# Nanobody mutations against chagasin family peptidase inhibitor I42

The target was chagasin family peptidase inhibitor I42 from Nocardioides.

Target sequence: MSSTRPRVHVVEDPAAGQVVELSAGSQLELRFRRRFSGGTWQVSGRPGHLVPLVEDSHEITFLVFSGPGEGHEAPLRLVRRRDTQGDPYEVRELRVVCAG

Starting nanobody (numbered sequentially, not by an antibody scheme): QVQLQESGGGLVQAGDSLRLSCAASGRDLSSDAMGWFRQAPGKEREFVAASARSTYYADSVKGRFTISRNNAKNTVYLQMNSLKPEDTAVYYCVAFVREYDPSRGRPATFDYWGQGTQVTVSS

All structures and effects on binding came from comparing computer predictions, not from measurements.

## Asparagine in place of Ala52

The nanobody's Ala52, in CDR2, only grazed the target's Pro52 and Leu53. The mutation was predicted to weaken binding, so the starting design remained the reference. Asparagine did hydrogen-bond to the backbone of target Pro52, but one bond may not have repaid the cost of taking a polar group out of water.

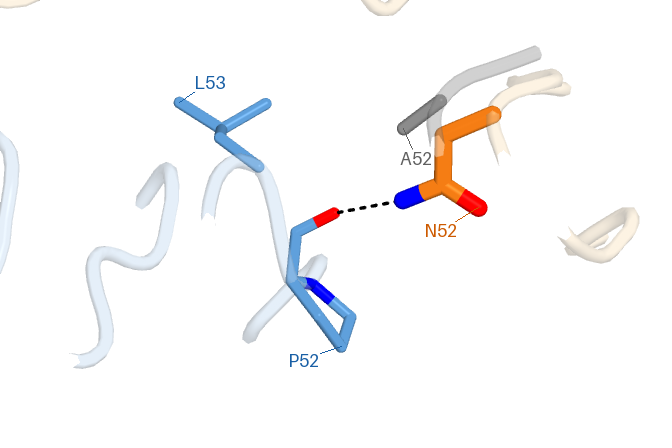
Asparagine in place of Ala52 near target Pro52 and Leu53, with the old side chain gray, the new one orange and target residues blue. Here and below, any dashes link polar atoms that lie close in one sampled model; only those that persist from model to model count as bonds in the text.

## Glutamate in place of Asp59, lysine in place of Arg98 and Arg104

Asp59 in CDR2 lay against the target's similarly charged Glu70. In CDR3, Arg98 and Arg104 formed salt bridges with target Glu59 and Glu29, respectively. Predicted affinity fell sharply, and no reliable pose emerged. Every charge was conserved, so side-chain length and shape probably mattered, though no single mutation could be blamed.

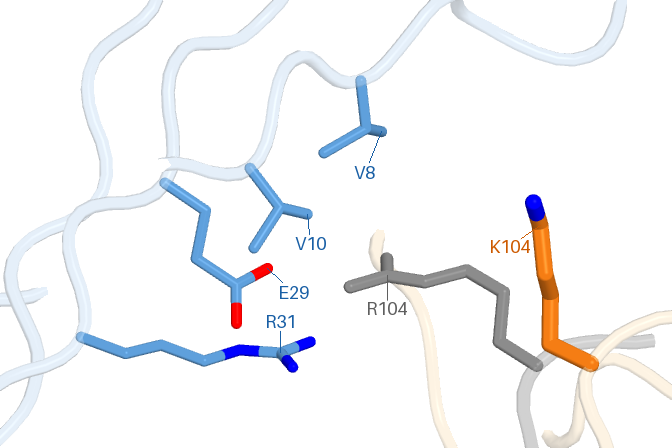
Lysine in place of Arg104, with target Val8, Val10, Glu29 and Arg31.

## Arginine in place of Tyr56, lysine in place of Arg104 and Phe110, isoleucine in place of Asp111

Tyr56 rested on the target's Arg46, Val51 and Pro52, Arg104 paired with its Glu29, and Phe110 lay against its Arg5. Asp111 skimmed the target's N-terminal segment. This design was predicted to bind far more weakly and had no trustworthy pose. Putting positive charges where two rings had met target arginines may have contributed.

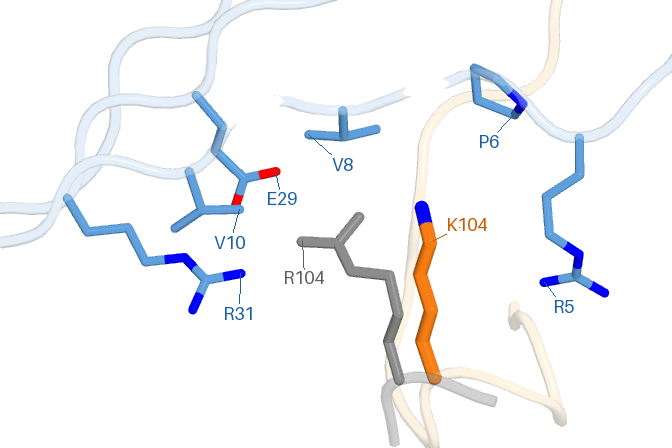
Lysine in place of Arg104, overlaid on the reference pose near target Glu29 and Arg31.

## Lysine in place of Arg53, glycine in place of Tyr56, tryptophan in place of Asp59, tyrosine in place of Phe110

Arg53 hydrogen-bonded to the backbone of target Glu55, while Tyr56, Asp59 and Phe110 touched the target around Val51, Glu70 and Arg5, respectively. Predicted affinity dropped, and the nanobody shifted.

Lys53 kept the hydrogen bond and Trp59 reached target Pro68 and Gly69. However, Gly56 hardly met the target, Tyr110 made no lasting contact, and Asp101 lost its salt bridge to target Arg5. These losses plausibly outweighed the tryptophan's packing.

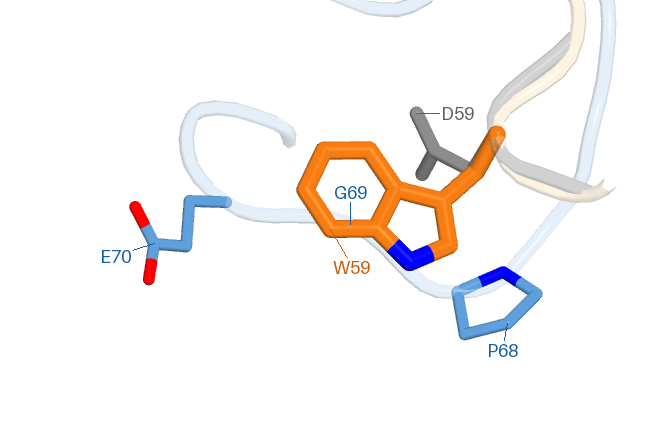
Tryptophan in place of Asp59, with target Pro68, Gly69 and Glu70.

## Valine in place of Arg98

Arg98 formed a salt bridge with the target's Glu59. Replacing it was predicted to weaken binding severely, leaving no dependable pose. Valine is short and uncharged, so the result suggested that a long, positive side chain here helped anchor CDR3.

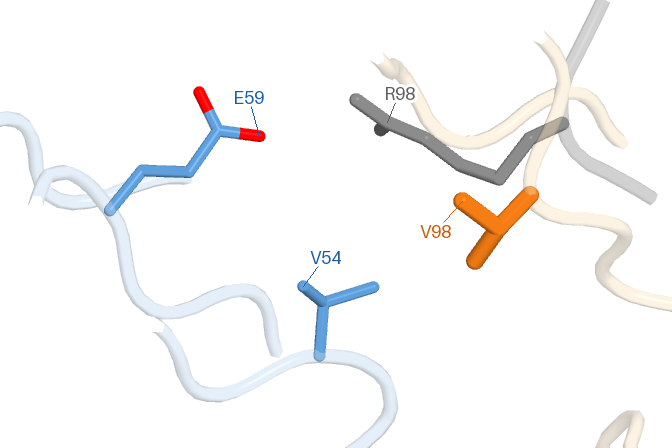
Valine in place of Arg98, with target Val54 and Glu59.

## Valine in place of Thr109

Thr109 in CDR3 lay against the target's Gln27 and hydrogen-bonded to it through its own backbone. Predicted affinity rose, and this design became the reference.

Valine kept the backbone bond. Arg98 gained a second salt bridge, to target Asp56, although Phe110 came off target Arg5. Valine has threonine's shape with a methyl replacing the hydroxyl, which probably suited a spot near the target's hydrophobic Leu53 and Val54.

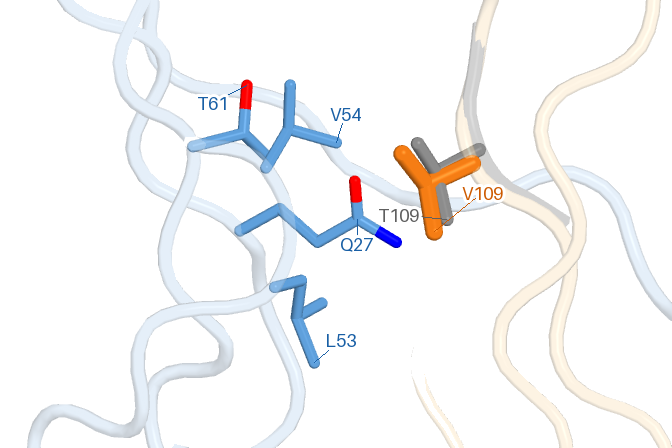
Valine in place of Thr109, with target Gln27, Leu53, Val54 and Thr61.

## Arginine in place of Ala52

Ala52 still made only glancing contact with target Pro52 and Leu53. Against the Val109 reference, arginine was predicted to weaken binding.

It formed a salt bridge with target Glu55 and bonded to the backbone of target Leu53, and Arg53 also gained a bridge to Glu55. But Ala33 lost its packing on Leu53, and Tyr56 its hydrogen bond to Glu55. The long side chain seemed to win contacts at its neighbors' expense.

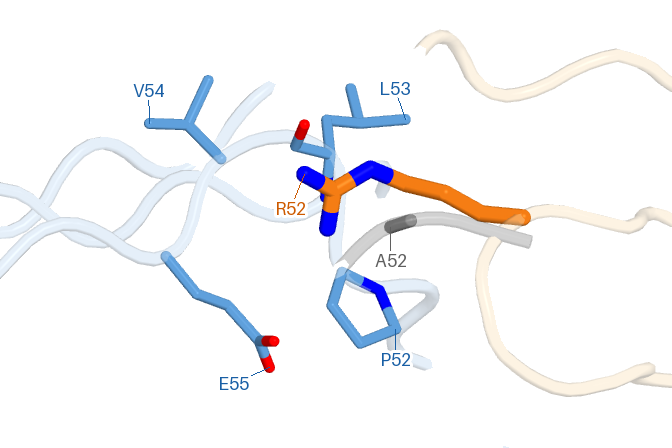
Arginine in place of Ala52, with target Pro52, Leu53, Val54 and Glu55.

## Threonine in place of Ala33, arginine in place of Ala52, glutamate in place of Asp111

Ala33 in CDR1 sat on target Leu53, Ala52 brushed Pro52 and Leu53, and Asp111 brushed the target's Ser2 to Thr4. Predicted affinity was essentially unchanged, and the reference stayed.

Thr33 packed on target Leu53 and bonded to the backbone of Pro52, while Arg52 paired with Glu55. Glu111 made a backbone-to-backbone bond with target Thr4 and a hydrogen bond to Gln27. Thr33, Glu111 or both apparently offset the cost of Arg52.

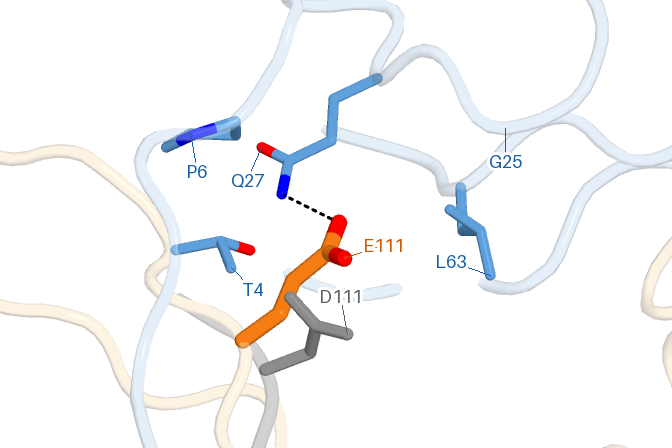
Glutamate in place of Asp111, with target Thr4, Pro6 and Gln27.

## Glutamine in place of Arg53, leucine in place of Phe96, glutamate in place of Tyr112

Arg53 leaned on target Glu55, Phe96 covered target Leu53 and Leu63, and Tyr112 lightly touched target Ser2 and Ser3. A large loss of affinity was predicted, with no credible pose. Losing the ring over the two leucines was one possible cause, but it was not tested alone.

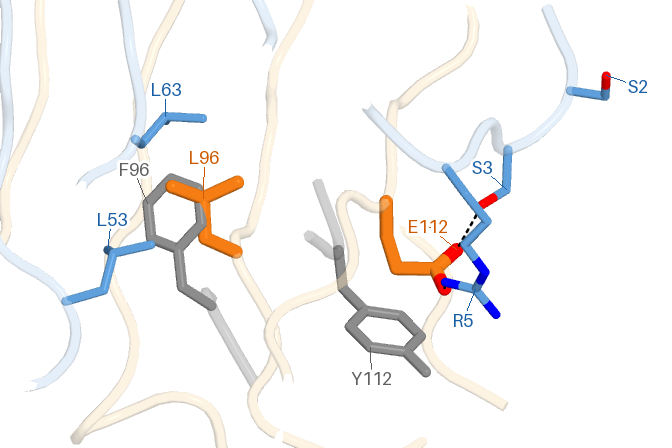
Leucine in place of Phe96 and glutamate in place of Tyr112, with target Ser2, Ser3, Leu53 and Leu63.

## Tyrosine in place of Ser103, lysine in place of Arg106, isoleucine in place of Phe110, leucine in place of Asp111

Ser103 hydrogen-bonded to target Arg5. Arg106 bridged target Glu29 and Glu59 while lying against target Arg31. Phe110 touched target Pro6, and Asp111 skimmed the N-terminal segment. Together, the mutations were predicted to weaken binding.

Ile110 packed on target Arg5, and Leu111 met Thr4 and Pro6. Tyr103 lost steady contact, however, and Lys106 held only Glu59. The missing polar links may have mattered more than the added packing.

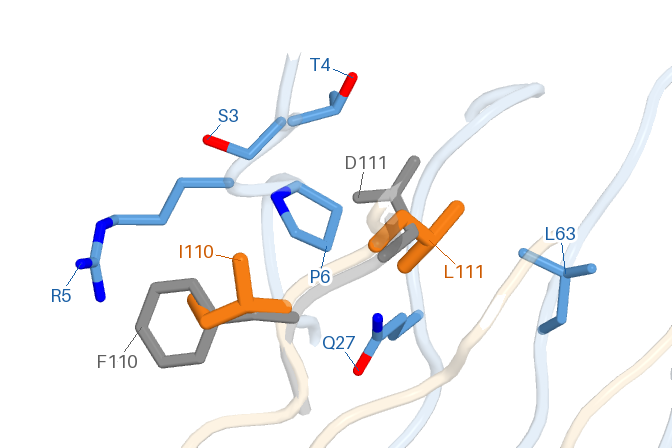
Isoleucine in place of Phe110 and leucine in place of Asp111, with target Thr4, Arg5 and Pro6.

## Glutamine in place of Arg106

Arg106 paired with two target glutamates, Glu29 and Glu59, but also sat close to the positive charge of target Arg31. With glutamine, predicted affinity fell. The new residue hydrogen-bonded to Arg31 and made neither salt bridge, so the two bridges were probably worth more than relief from repulsion.

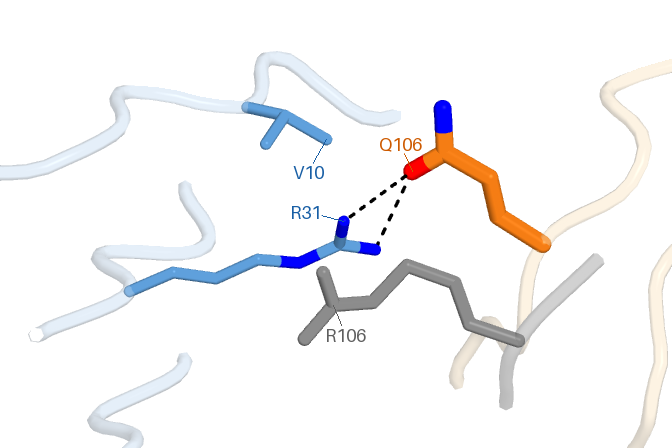
Glutamine in place of Arg106, with target Val10 and Arg31.

## Isoleucine in place of Phe96, tyrosine in place of Arg98, glutamate in place of Asp111, proline in place of Tyr112

Phe96 covered target Leu53 and Leu63, and Arg98 touched target Val54 while bridging Asp56 and Glu59. Asp111 and Tyr112 grazed the target's N-terminus. Predicted affinity plunged, and the nanobody took a different pose.

Ile96 now met target Gly25, Leu63 and Phe65, Tyr98 moved to Pro6 and Gly25, and Glu111 to Phe65 and Ser66. Pro112 had no stable contact. Losing the Arg98 bridges may have helped unseat CDR3.

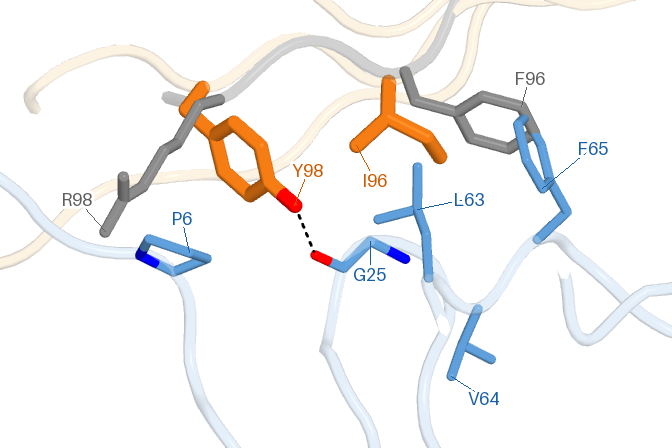
Tyrosine in place of Arg98 and isoleucine in place of Phe96, with target Pro6, Gly25, Leu63 and Phe65.

## Threonine in place of Ala33, arginine in place of Ala52, tyrosine in place of Phe96, glutamate in place of Asp111

Ala33 touched target Leu53, and Phe96 touched both Leu53 and Leu63. Ala52 and Asp111 made only faint contacts. This combination was predicted to strengthen binding and became the reference, carrying Val109 along.

Thr33, Arg52 and Glu111 made the same polar links as in the earlier triple mutant. Glu111 also packed on target Pro6, and framework Phe47 reached Leu63. Because that triple had been neutral, Tyr96 made the difference in this background. It covered the same leucines as phenylalanine, so its own contacts did not explain the gain.

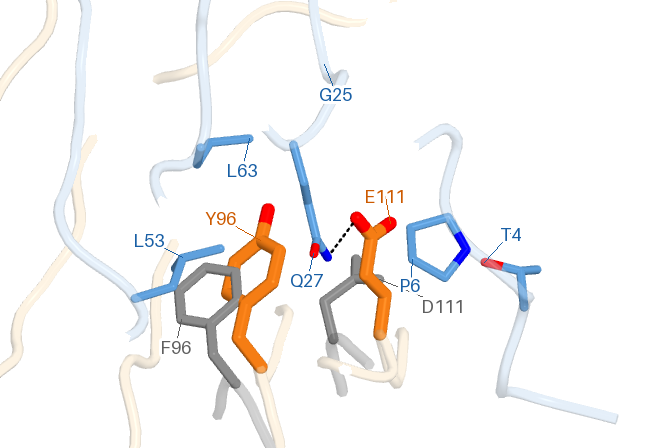
Glutamate in place of Asp111 and tyrosine in place of Phe96, with target Thr4, Pro6, Gln27, Leu53 and Leu63.

## Tyrosine in place of Thr33, alanine in place of Arg52, glutamine in place of Arg106, phenylalanine in place of Val109

Thr33 bonded to the backbone of target Pro52, Arg52 paired with target Glu55, Arg106 with Glu29 and Glu59, and Val109 held Gln27. Binding was predicted to be much weaker.

Tyr33 packed on target Val51 and Leu53, and Phe109 on Leu53, Val54 and Thr61. The salt bridges from positions 52 and 106 disappeared, as did the one from Arg98 to target Asp56. Extra hydrophobic contact seemingly could not replace them.

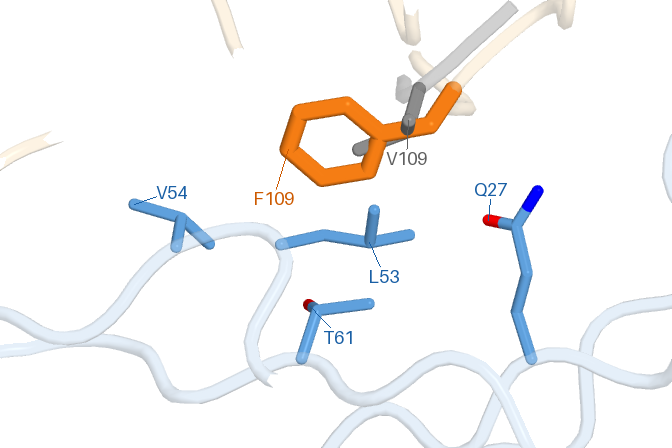
Phenylalanine in place of Val109, with target Gln27, Leu53, Val54 and Thr61.

## Valine in place of Ala50, phenylalanine in place of Tyr56, glutamate in place of Arg106

Ala50 in CDR2 just reached target Val51, Tyr56 rested on target Arg46, Val51 and Pro52, and Arg106 bridged Glu29 and Glu59. Predicted affinity fell steeply, with no convincing pose. A negative charge facing two target glutamates was a likely contributor, though the other mutations could not be cleared.

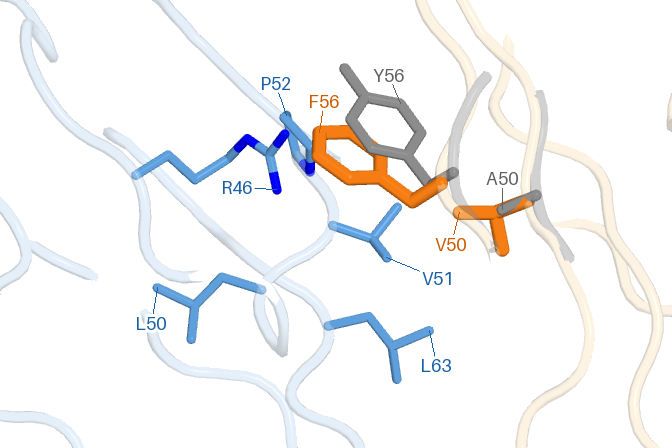
Phenylalanine in place of Tyr56 and valine in place of Ala50, overlaid on the reference pose near target Arg46, Val51 and Pro52.

## Tyrosine in place of Arg52, glycine in place of Arg104, leucine in place of Glu111, isoleucine in place of Tyr112

Arg52 and Arg104 paired with target Glu55 and Glu29, respectively. Glu111 engaged target Thr4, Pro6 and Gln27, and Tyr112 lay on Ser3. The mutations were predicted to weaken binding greatly, and the pose became uncertain. Removing two salt bridges while altering the hold on the target's N-terminus was probably too much at once.

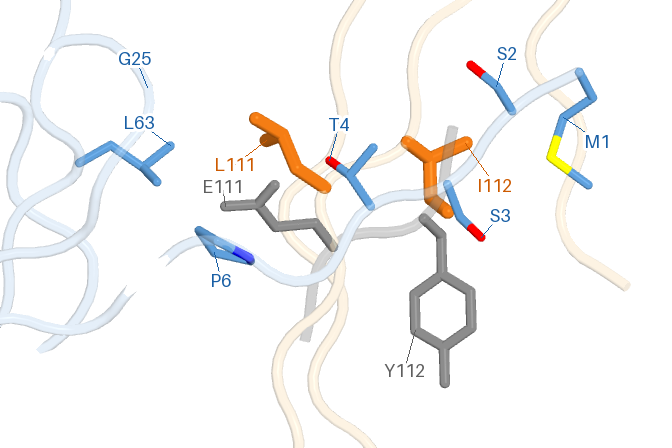
Leucine in place of Glu111 and isoleucine in place of Tyr112, with target Ser3, Thr4 and Pro6.

## Arginine in place of Ala50, asparagine in place of Asp59, glutamine in place of Asp101, leucine in place of Tyr112

Ala50 grazed target Val51, and Asp59 touched target Gly69 and bonded to the backbone of Glu70. Asp101 paired with target Arg5, and Tyr112 lay on Ser3. Predicted affinity was far lower, again without a reliable pose. A bulky charge beside Val51 or the loss of the Arg5 bridge could have contributed.

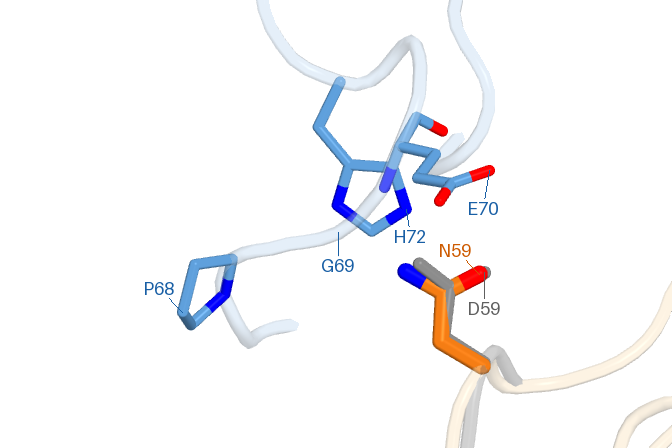
Asparagine in place of Asp59, overlaid on the reference pose near target Pro68, Gly69 and Glu70.

## Isoleucine in place of Ala50, glutamate in place of Ser103, methionine in place of Arg106, histidine in place of Val109

Ala50 skimmed target Val51, Ser103 bonded to target Arg5, Arg106 bridged Glu29 and Glu59, and Val109 held Gln27. The prediction was for weaker binding.

Ile50 packed on target Val51, Glu103 paired with Arg5, and His109 reached Leu53, Val54 and Thr61. Met106 kept only the packing on target Arg31, while Thr33 and Arg52 lost their polar links. Those losses likely outweighed the gains.

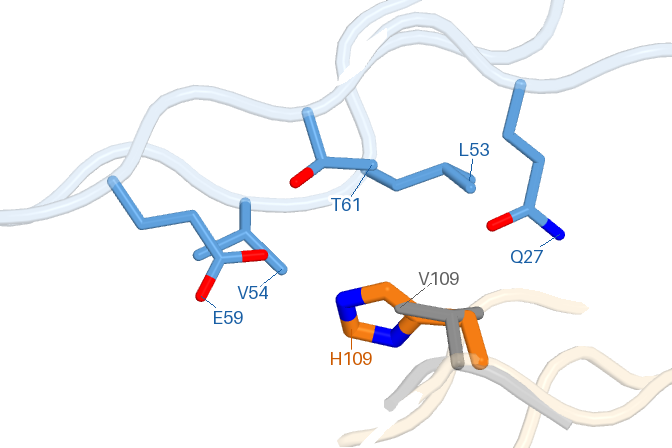
Histidine in place of Val109, with target Gln27, Leu53, Val54 and Thr61.

## Threonine in place of Asp28, arginine in place of Ser31, isoleucine in place of Phe110

Asp28 and Ser31 in CDR1 had no consistent target contact, and Phe110 only brushed target Thr4. Predicted affinity rose, and all three mutations were kept.

Neither new CDR1 residue settled on the target, and Ile110 only grazed target Ser3, so direct contacts did not explain the gain. Arg104 no longer sat close to the target's Arg31, which may have eased repulsion. The more positive CDR1 might also have suited the target's acidic residues from a distance.

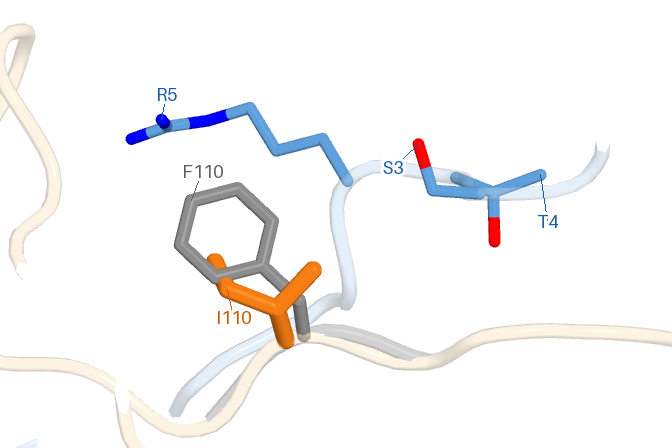
Isoleucine in place of Phe110, with target Ser3, Thr4 and Arg5.

## The resulting nanobody

That last design was the best overall, with a confidently modelled interface and much stronger predicted binding than the start. It carried Thr28, Arg31, Thr33, Arg52, Tyr96, Val109, Ile110 and Glu111.

Final sequence: QVQLQESGGGLVQAGDSLRLSCAASGRTLSRDTMGWFRQAPGKEREFVAASRRSTYYADSVKGRFTISRNNAKNTVYLQMNSLKPEDTAVYYCVAYVREYDPSRGRPAVIEYWGQGTQVTVSS

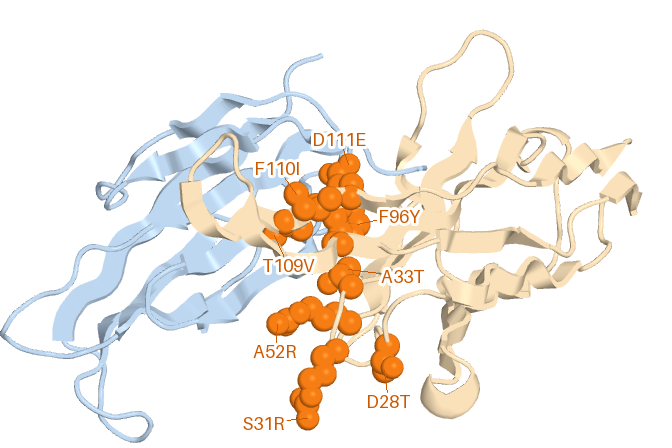
The final complex, with the target pale blue, the nanobody pale orange and the mutated side chains as orange spheres.

## What this target wants from a binder

The predictions favored arginines facing the target's acidic residues. In the final model, nanobody Arg98 paired with target Asp56 and Glu59, and Arg104 and Arg106 with Glu29. Single mutations supported Arg98 and Arg106, whereas Arg104 was only replaced alongside other residues. Arg52, facing target Glu55, lowered predicted affinity alone and was kept only together with Thr33, Tyr96 and Glu111.

They also favored aromatic cover over the target's Val51, Pro52, Leu53, Leu63 and Phe65, supplied by nanobody Phe37, Phe47, Tyr56 and Tyr96. Compact side chains suited the positions nearby: threonine at 33, bonding to the target backbone, and valine rather than threonine at 109. At the edge, nanobody Glu111, Tyr112 and Trp113 held the target's N-terminal segment, partly through backbone bonds.

The predictions argued against trading CDR3 salt bridges for extra packing, or assuming that lysine could stand in for arginine. Designs that enlarged Ala50 or removed the ring at 96 also fared worse, though always with other mutations present. A new hydrogen bond or salt bridge was not enough by itself to raise predicted affinity.